The target is a hemerythrin domain-containing protein from Evansella; the sequence used here may be a single domain of it. The binding site is a mostly helical surface where small alanines and aromatic rings lie among charged side chains.

Target sequence: MYNFHGCLTSSFSKPDNYCEAIRQLLEEHPSLTKEMDRFRETAAMLAYSPQREDRDELAGQLCMQIENFHKKIFLHAEKEEYLFDFVTKYVGNGSSPLTVMENERLKVKESLDKFFTKYSEGPGFTPEDVRELAYIAAGIFHTLTDHFLKEEEILFPFAEGLLKDEEKLALLQKFHHSTAI

The starting binder is a 92-residue miniprotein that meets this surface mainly with its second and third helices.

Starting sequence: MSVREAIRRVAEAILRAARAEDEYLREGIEYILEIFSEEDGVPSALEERIALDEARRAADFFADDPELSRLLRELLRLLREYGREQRRERRR

A model of the two together, with the target as the first chain:
């Protein structure tokens, strides 16, 4: 039995090479992680200095950083959805590993909505308001970090071993088909 | 006891000492507990860096709270020790 928290034995151990579609997803993670580090830094400043006179300005900076990140992660998530669709054909919906990752995606979407809703209540943020904004941002950062690591350690190796060459090509074509026009 | 087990115990002590309104601190410490849990295997280099950064920032902020400061400095020390141990093992 495959142990999601540890590898007892797996035909899906990390491959030396990935197909183009999975490699594109994997190669996007470092840039997205750097963006998450950027807004985490701003969130920490708000969380640990909430009495700042410039807290409205710093909250605006955090919002702009999260807005810019949201645009990039949205495009990345569309590709992930195509990959998830191919994998679920083999393992079905309700697989424990895929269920956990789907819940993480939903949690991030909900947290982004909560962040933007809270931000829209300003300007004129109290120290408590900016602590809440920072807390939401921290949750997004931690959830996506966990999500990316699960993809790198489990999903991408699993999908590489699972999908046939023609499915890998079809996946790549889905990444580019609608945008090639 | 192992450095990993010591990290978990100090993190749990921080959560007991932290106020309810310190949500950002609690979120960071809960993340550290998660990545150092026995069930999640060896933390990645990225997870170690995040934990170290979060512990350092919190220790600086809570410098005037004797109990949290002591615990956060101990957490920081243990995270640095863990990193040194992992570097030695990866070089073998």
């Amino acid at each position: 039995m495959y142990n999601f928290h540890g590898c007892l034995t797996s035909s899906f151990s990390k491959p030396d090479n990935y197909c183009e579609a999975i490699r594109q997803l994997l190669e996007e993670h470092p840039s997205l992680t750097k963006e998450m580090d950027r807004f985490r830094e701003t969130a920490a400043m708000l969380a640990y200095s909430p009495q700042r006179e410039d807290r409205d300005e710093l909250a605006g900076q955090l919002c702009m950083q999260i807005e810019n990140f949201h645009k990039k992660i949205f495009l990345h998530a569309e590709k992930e959805e195509y990959l998830f669709d191919f994998v679920t054909k083999y393992v079905g919906n309700g697989s424990s590993p895929l269920t956990v990752m789907e819940n993480e995606r939903l949690k991030v979407k909900e947290s982004l909505d909560k962040f933007f809703t809270k931000y829209s209540e300003g300007p004129g943020f109290t120290p408590e308001d900016v602590r809440e904004l920072a807390y939401i941002a921290a949750g997004i950062f931690h959830t996506l970090t966990d999500h990316f690591l699960k993809e790198e350690e489990i999903l991408f190796p699993f999908a590489e071993g699972l999908l046939k060459d023609e499915e890998k090509l079809a996946l790549l074509q889905k990444f580019h088909h609608s945008t090639a026009i | 006891m192992s450095v990993r087990e010591a990290i978990r115990r100090v993190a749990e002590a921080i959560l007991r000492a932290a106020r309810a309104e310190d949500e950002y601190l609690r979120e960071g410490i809960e993340y550290i507990l998660e990545i150092f849990s026995e069930e999640d295997g060896v933390p990645s280099a990225l997870e170690e860096r995040i934990a170290l950064d979060e512990a350092r920032r919190a220790a600086d902020f809570f410098a005037d709270d004797p109990e949290l400061s002591r615990l956060l400095r101990e957490l920081l020390r243990l995270l640095r020790e863990y990193g040194r141990e992992q570097r030695r093992e990866r070089r073998r």

All structures here are model-generated, and their effects on binding are computed rather than measured. Each variant changes the binder and is compared with the reference, the best design so far.

## Variant 1: E27L and E54D

Binder Glu27, on helix 2, packs against target Tyr135, Ala138 and His142. Both it and binder Glu54, on helix 3, hydrogen-bond to His142. Would you expect E27L with E54D to strengthen, weaken or preserve binding?

Prediction: It weakens binding greatly. Leu27 keeps the Tyr135 and Ala138 contacts, while the shorter Asp54 forms a salt bridge with target Arg40. Neither touches His142, a likely cause of the loss, though the blame cannot be divided from this pair alone.

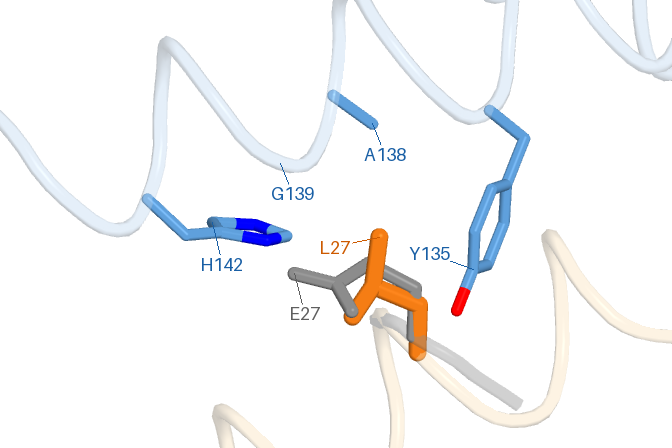
E27L beside target Tyr135, Ala138, Gly139 and His142, with the old side chain gray, the new one orange and target residues blue. Each close-up shows one of several predicted models, with close polar atoms joined by dashes; the description keeps to bonds found in a majority of the models.

## Variant 2: E54T

Binder Glu54 both packs against and hydrogen-bonds to target His142. Is binding lower or higher after E54T alone?

Prediction: Much lower. Thr54 only grazes target Arg40. Its hydroxyl can form hydrogen bonds, but the short side chain probably cannot reach the histidine.

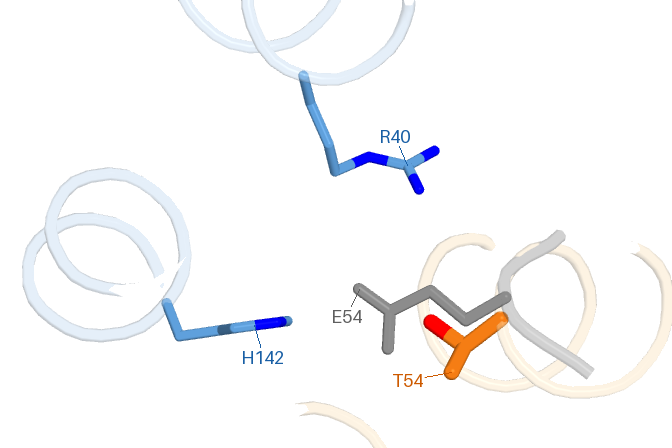
E54T with target Arg40 and His142.

## Variant 3: A58Q

Binder Ala58, on helix 3, just brushes target Tyr48. After A58Q, does the binder bind more or less avidly?

Prediction: Far less avidly, it seems. No reliable bound arrangement emerges, so there are no new contacts to read. Glutamine may need more room than this position offers.

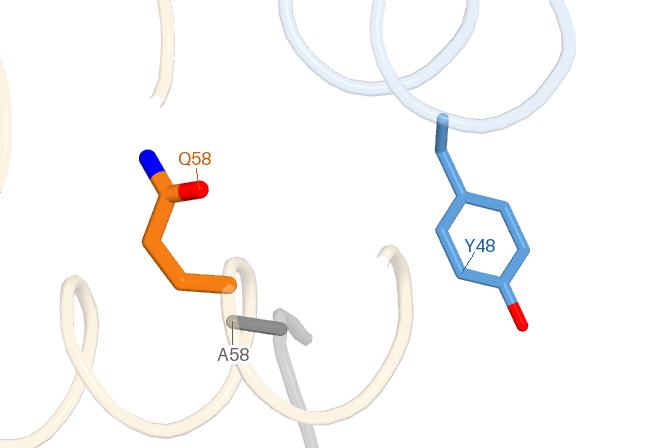
A58Q next to target Tyr48.

## Variant 4: E23H

Binder Glu23, on helix 2, rests against target Tyr135. Does E23H leave binding intact?

Prediction: Yes, essentially untouched. His23 rests on the same ring, and binder Arg57 adds a contact with target Ala44. The negative charge at position 23 appears dispensable. The reference keeps Glu23.

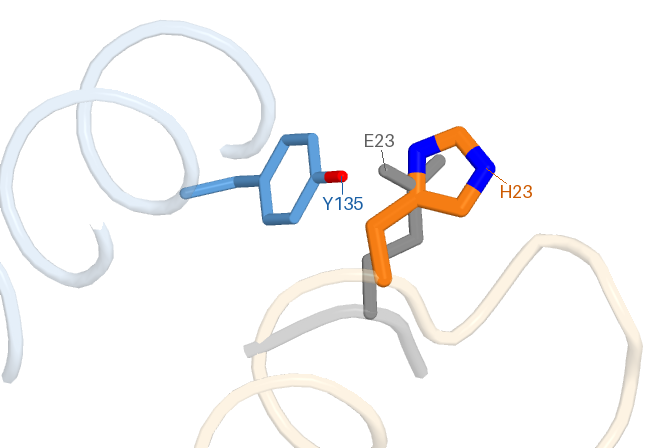
E23H next to target Tyr135.

## Variant 5: A58L

A58L places a larger, nonpolar side chain where binder Ala58 lightly touches target Tyr48. What is the net effect on binding?

Prediction: A large net loss, again without a dependable pose. Since polar glutamine and nonpolar leucine fare alike, size is a likelier problem than polarity.

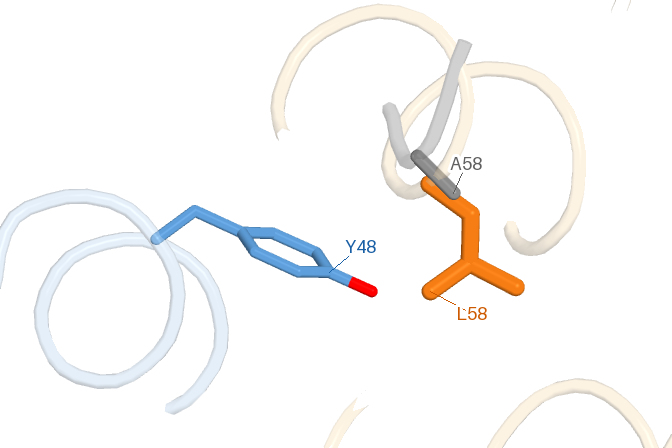
A58L near target Tyr48, with the variant laid onto the reference's pose.

## Variant 6: E23W

E23W puts tryptophan in place of the binder glutamate that lies against target Tyr135. Does this variant hold on more tightly?

Prediction: Seemingly not; its grip stays similar. Trp23 spreads across target Arg131, Glu132 and Tyr135, and binder Arg57 again meets target Ala44. The position evidently accepts bulk, but broader contact brings no clear benefit, and the change is not kept.

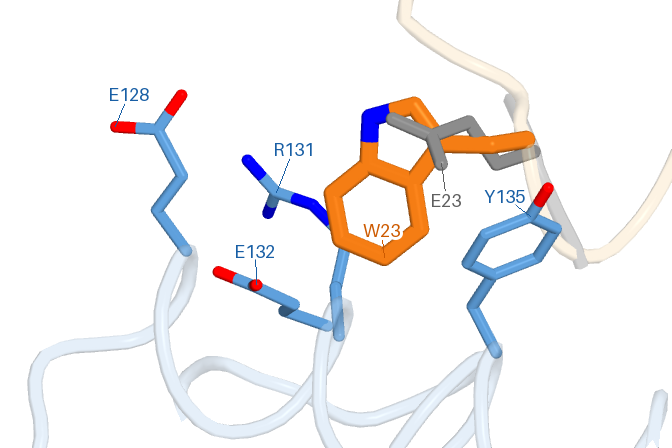
E23W with target Glu128, Arg131, Glu132 and Tyr135.

## Variant 7: E27L

Binder Glu27 lies against target Tyr135, Ala138 and His142, hydrogen-bonding to the histidine. By your best estimate, does E27L on its own strengthen, weaken or preserve binding?

Prediction: It weakens binding. Leu27 packs against all three residues but cannot make the hydrogen bond, which probably explains the loss. New contacts from binder Tyr24 to the target's Arg40 backbone and binder Phe62 to target Tyr48 do not compensate. The drop is smaller than in variant 1, suggesting that E54D did additional harm there.

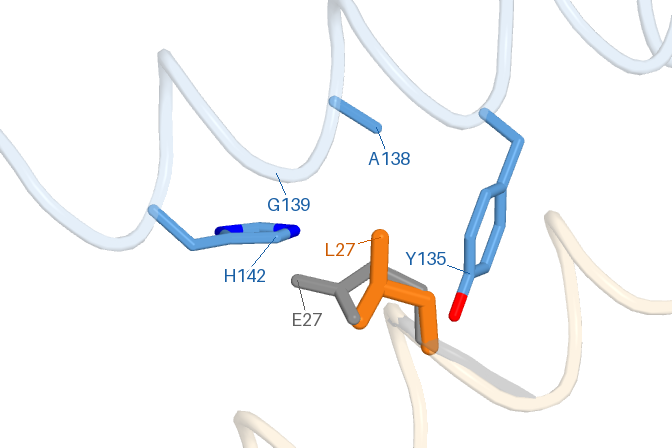
E27L by itself, with target Tyr135, Ala138, Gly139 and His142.

## Variant 8: I50L

Binder Ile50, on helix 3, packs against target Phe141. Is binding lower or higher after I50L, which keeps the size but moves the branch point?

Prediction: Lower. Leu50 still meets Phe141, so the contacts do not explain the difference. Isoleucine's shape may simply fit better.

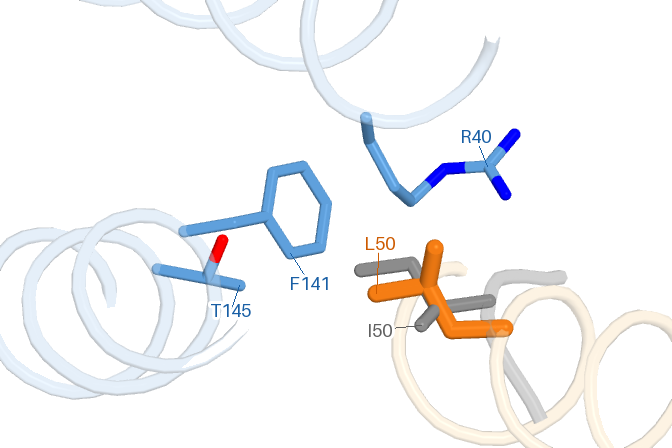
I50L among target Arg40, Phe141 and Thr145.

## Variant 9: E54Y

E54Y replaces binder Glu54, a hydrogen-bond partner of target His142, with a ring bearing a hydroxyl. Does the binder now bind more or less avidly?

Prediction: Much less avidly, it seems, and its placement on the target becomes uncertain. A bulky, rigid ring probably cannot reproduce the geometry of the glutamate's bond.

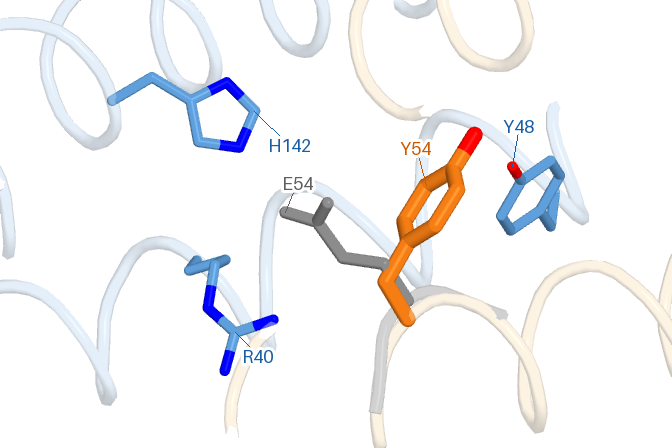
E54Y with target Arg40, Tyr48 and His142, the variant superimposed on the reference's pose.

## Variant 10: E54K

Lysine is long and flexible like binder Glu54, which bonds to target His142, but carries the opposite charge. Does E54K leave binding intact?

Prediction: No, it impairs binding severely, leaving no trustworthy pose. Lysine's charged tip cannot accept a hydrogen bond and may be repelled by nearby target Arg40. Together, the changes here suggest a need for both glutamate's reach and its carboxylate.

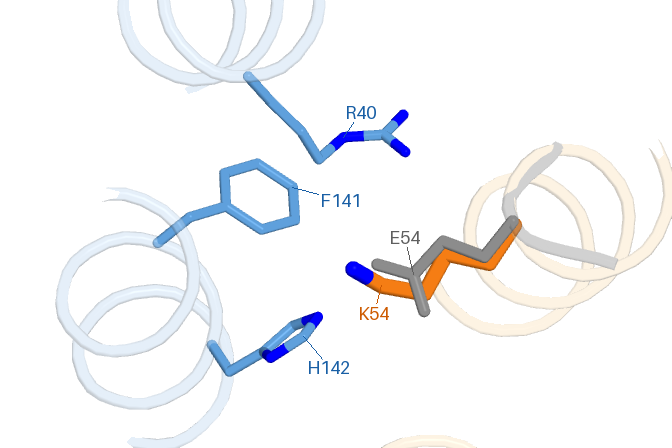
E54K with target Arg40, Phe141 and His142, the variant overlaid on the reference's pose.

## Variant 11: Y31F and S44P

Binder Tyr31, on helix 2, packs against target His142, while binder Ser44, in a loop, skims target Leu149. What is the net effect of Y31F with S44P?

Prediction: A large net loss in binding. Phe31 retains the His142 contact, Pro44 settles against Leu149, and binder Glu54 gains contact with target Arg40. These contacts do not account for the loss. The missing hydroxyl or a stiffer loop could be responsible, but neither change is tested alone.

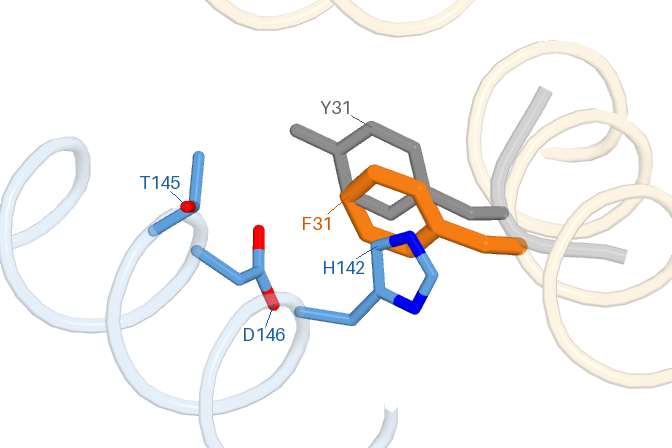
Y31F with target His142, Thr145 and Asp146.

## Variant 12: E47Q

Binder Glu47, on helix 3, packs against target Leu149 and sits close to the likewise negative target Asp146. Does the E47Q variant hold on more tightly?

Prediction: Seemingly yes. Gln47 keeps the Leu149 contact and hydrogen-bonds to Asp146. Binder Tyr31 now also packs against and hydrogen-bonds to Asp146, and binder Ser44 packs against Leu149. The amide probably helps by replacing repulsion with a hydrogen-bond donor of nearly the same shape. This variant becomes the reference, and E47Q is carried forward.

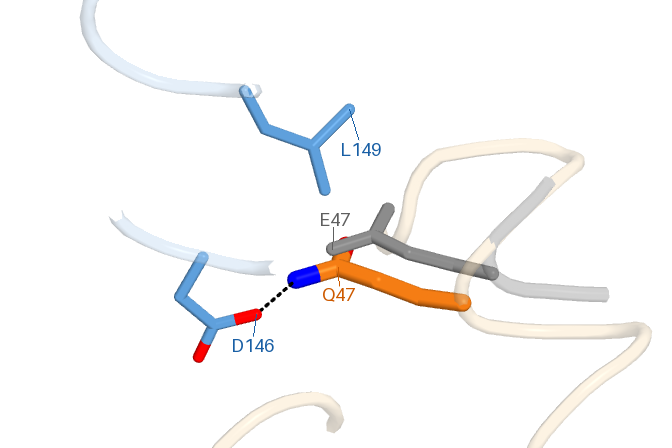
E47Q beside target Asp146 and Leu149.

## Variant 13: R57L

In the new reference, binder Arg57, on helix 3, lies against target Ala44 and Tyr48. Would you expect R57L to strengthen, weaken or preserve binding?

Prediction: It weakens binding sharply. Leu57 hardly reaches either residue, and binder Glu27 loses a contact with target Gly139. Binder Ala58 and Phe62 now pack against Tyr48, and binder Tyr24 bonds to the target's Arg40 backbone, without making up the difference. Arginine's length likely matters, as may its charge, since it pairs with target Glu41 in the starting design.

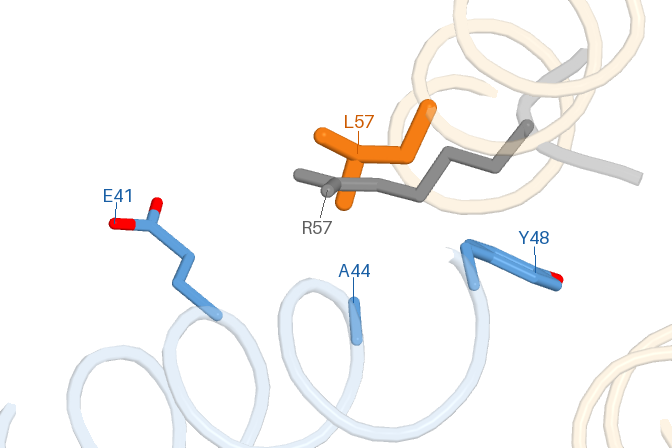
R57L with target Glu41, Ala44 and Tyr48.

## Variant 14: Y24M and Y31K

Binder Tyr24, on helix 2, nestles among target Ala43, Ala44, Ala47, Tyr48, Ala134 and Ala138. Binder Tyr31 touches target His142 and hydrogen-bonds to Asp146. Is binding lower or higher after Y24M with Y31K?

Prediction: Far lower, with no convincing bound pose. Flexible side chains may substitute poorly for flat rings, particularly in the alanine-lined patch, but the effects of the two changes cannot be separated.

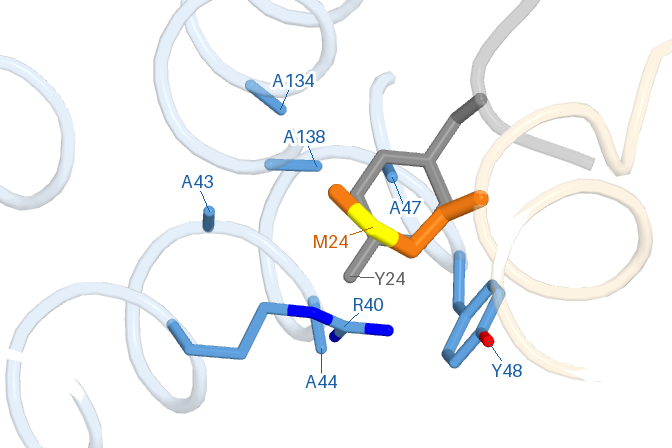
Y24M among target Arg40, Ala43, Ala44, Ala47, Tyr48, Ala134 and Ala138.

## Variant 15: E27Q and A58I

Binder Glu27 spans target Tyr135, Ala138, Gly139 and His142, bonding to the last; binder Ala58 brushes target Tyr48. After E27Q with A58I, does the binder bind more or less avidly?

Prediction: Far less avidly, it seems. Gln27 loses the hydrogen bond and the Gly139 contact, and Ile58 finds no stable partner. The interface shifts: binder Leu25, Tyr31 and Arg57 gain contacts, while binder Ser44 and Leu46 lose theirs and Gln47 no longer bonds to target Asp146. Earlier variants make both changes plausible causes.

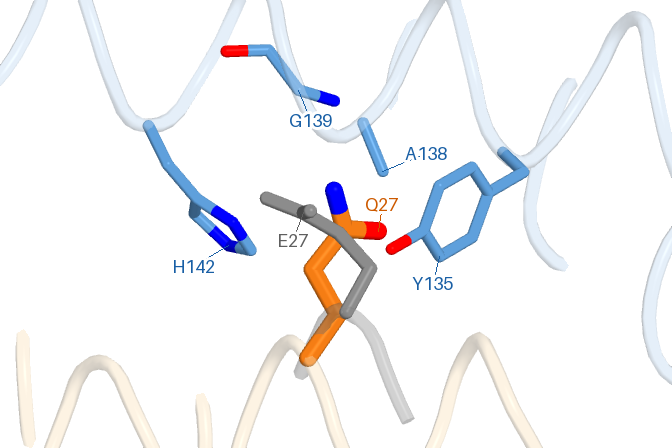
E27Q with target Tyr135, Ala138, Gly139 and His142.

## Variant 16: E27R and L46K

Binder Glu27 hydrogen-bonds to target His142, and binder Leu46, on helix 3, packs against target Thr145. Does E27R with L46K leave binding intact?

Prediction: No, it impairs binding. Arg27 hydrogen-bonds to target Tyr135, including its backbone, and Lys46 bonds to target Thr33. However, position 27 leaves His142, and binder Glu54 stops packing against it. The new bonds may be poor replacements for those contacts, though neither change is isolated.

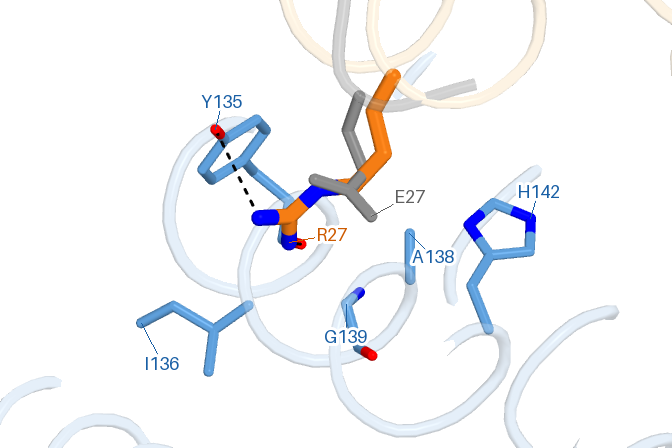
E27R with target Tyr135, Ile136, Ala138, Gly139 and His142.

## Variant 17: I35E

Binder Ile35, on helix 2, makes only glancing contact with target Asp146. What is the net effect of I35E?

Prediction: A net loss in binding. Glu35 has no consistent target contact, while binder Glu27 slips off target Gly139 and binder Arg57 off target Tyr48. Extra negative charge near Asp146 may be unfavorable, the converse of E47Q.

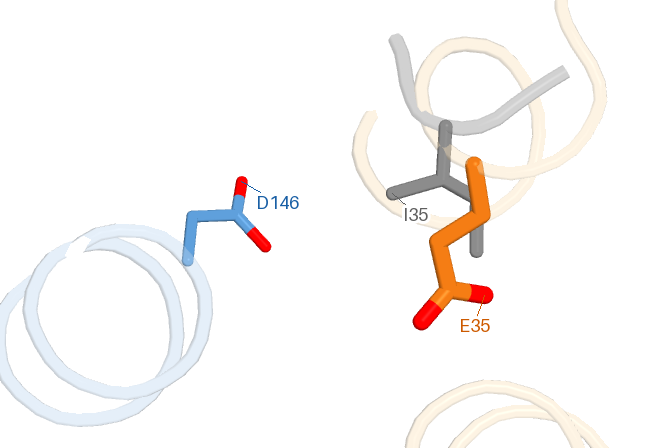
I35E near target Asp146.

## Variant 18: E23I and L46R

Binder Glu23 rests on target Tyr135, and binder Leu46 on target Thr145. Does the variant with E23I and L46R hold on more tightly?

Prediction: Seemingly yes. Ile23 packs against target Arg131, Glu132 and Tyr135, while Arg46 only skims target Thr33 and Thr145. Trp23 reached the same residues as Ile23 without a gain, so contacts alone do not explain this result. Both changes make the binder less negative, which might suit a site containing Glu132 and Asp146, but neither can be credited individually. Both are kept.

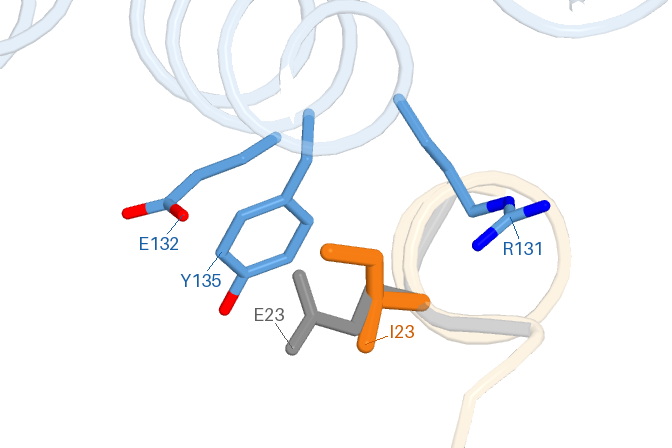
E23I with target Arg131, Glu132 and Tyr135.

## What the predictions favor

The best design overall carries E23I, L46R and E47Q. It is predicted to bind far better than the starting design, and its interface is modelled with confidence.

Final sequence: MSVREAIRRVAEAILRAARAEDIYLREGIEYILEIFSEEDGVPSARQERIALDEARRAADFFADDPELSRLLRELLRLLREYGREQRRERRR

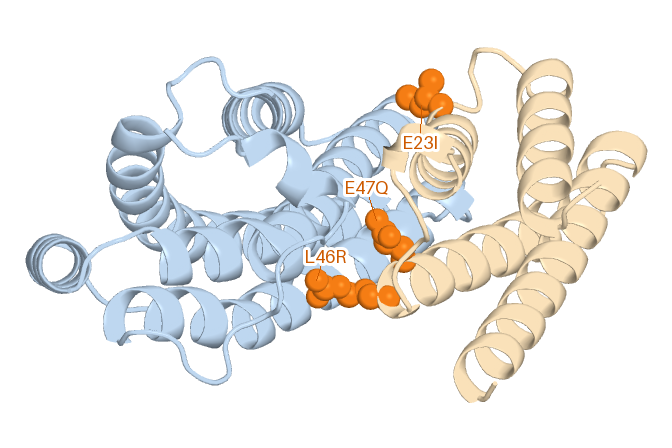
The whole final complex, with the target pale blue, the binder pale orange and side chains that differ from the start as orange spheres.

The predictions favor glutamates at binder positions 27 and 54, both hydrogen-bonded to target His142; in the final model, Glu54 also pairs with target Arg40, as does binder Asp53. Near target Asp146 they favor neutral hydrogen-bond donors, as supplied by binder Gln47 and Tyr31.

Elsewhere, they favor keeping binder Ile50 against target Phe141, a small alanine at binder position 58, and the long binder Arg57, which reaches target Glu41, Ala44 and Tyr48. Binder Tyr24 fills the alanine-lined patch, although neither it nor Tyr31 is changed alone. Binder position 23 tolerates varied side chains, and isoleucine there is favored in combination with Arg46.

The changes to avoid, by these predictions, are those that give up a hydrogen bond to target His142, add negative charge near target Asp146, enlarge binder Ala58 or trade binder Arg57 for a shorter nonpolar side chain.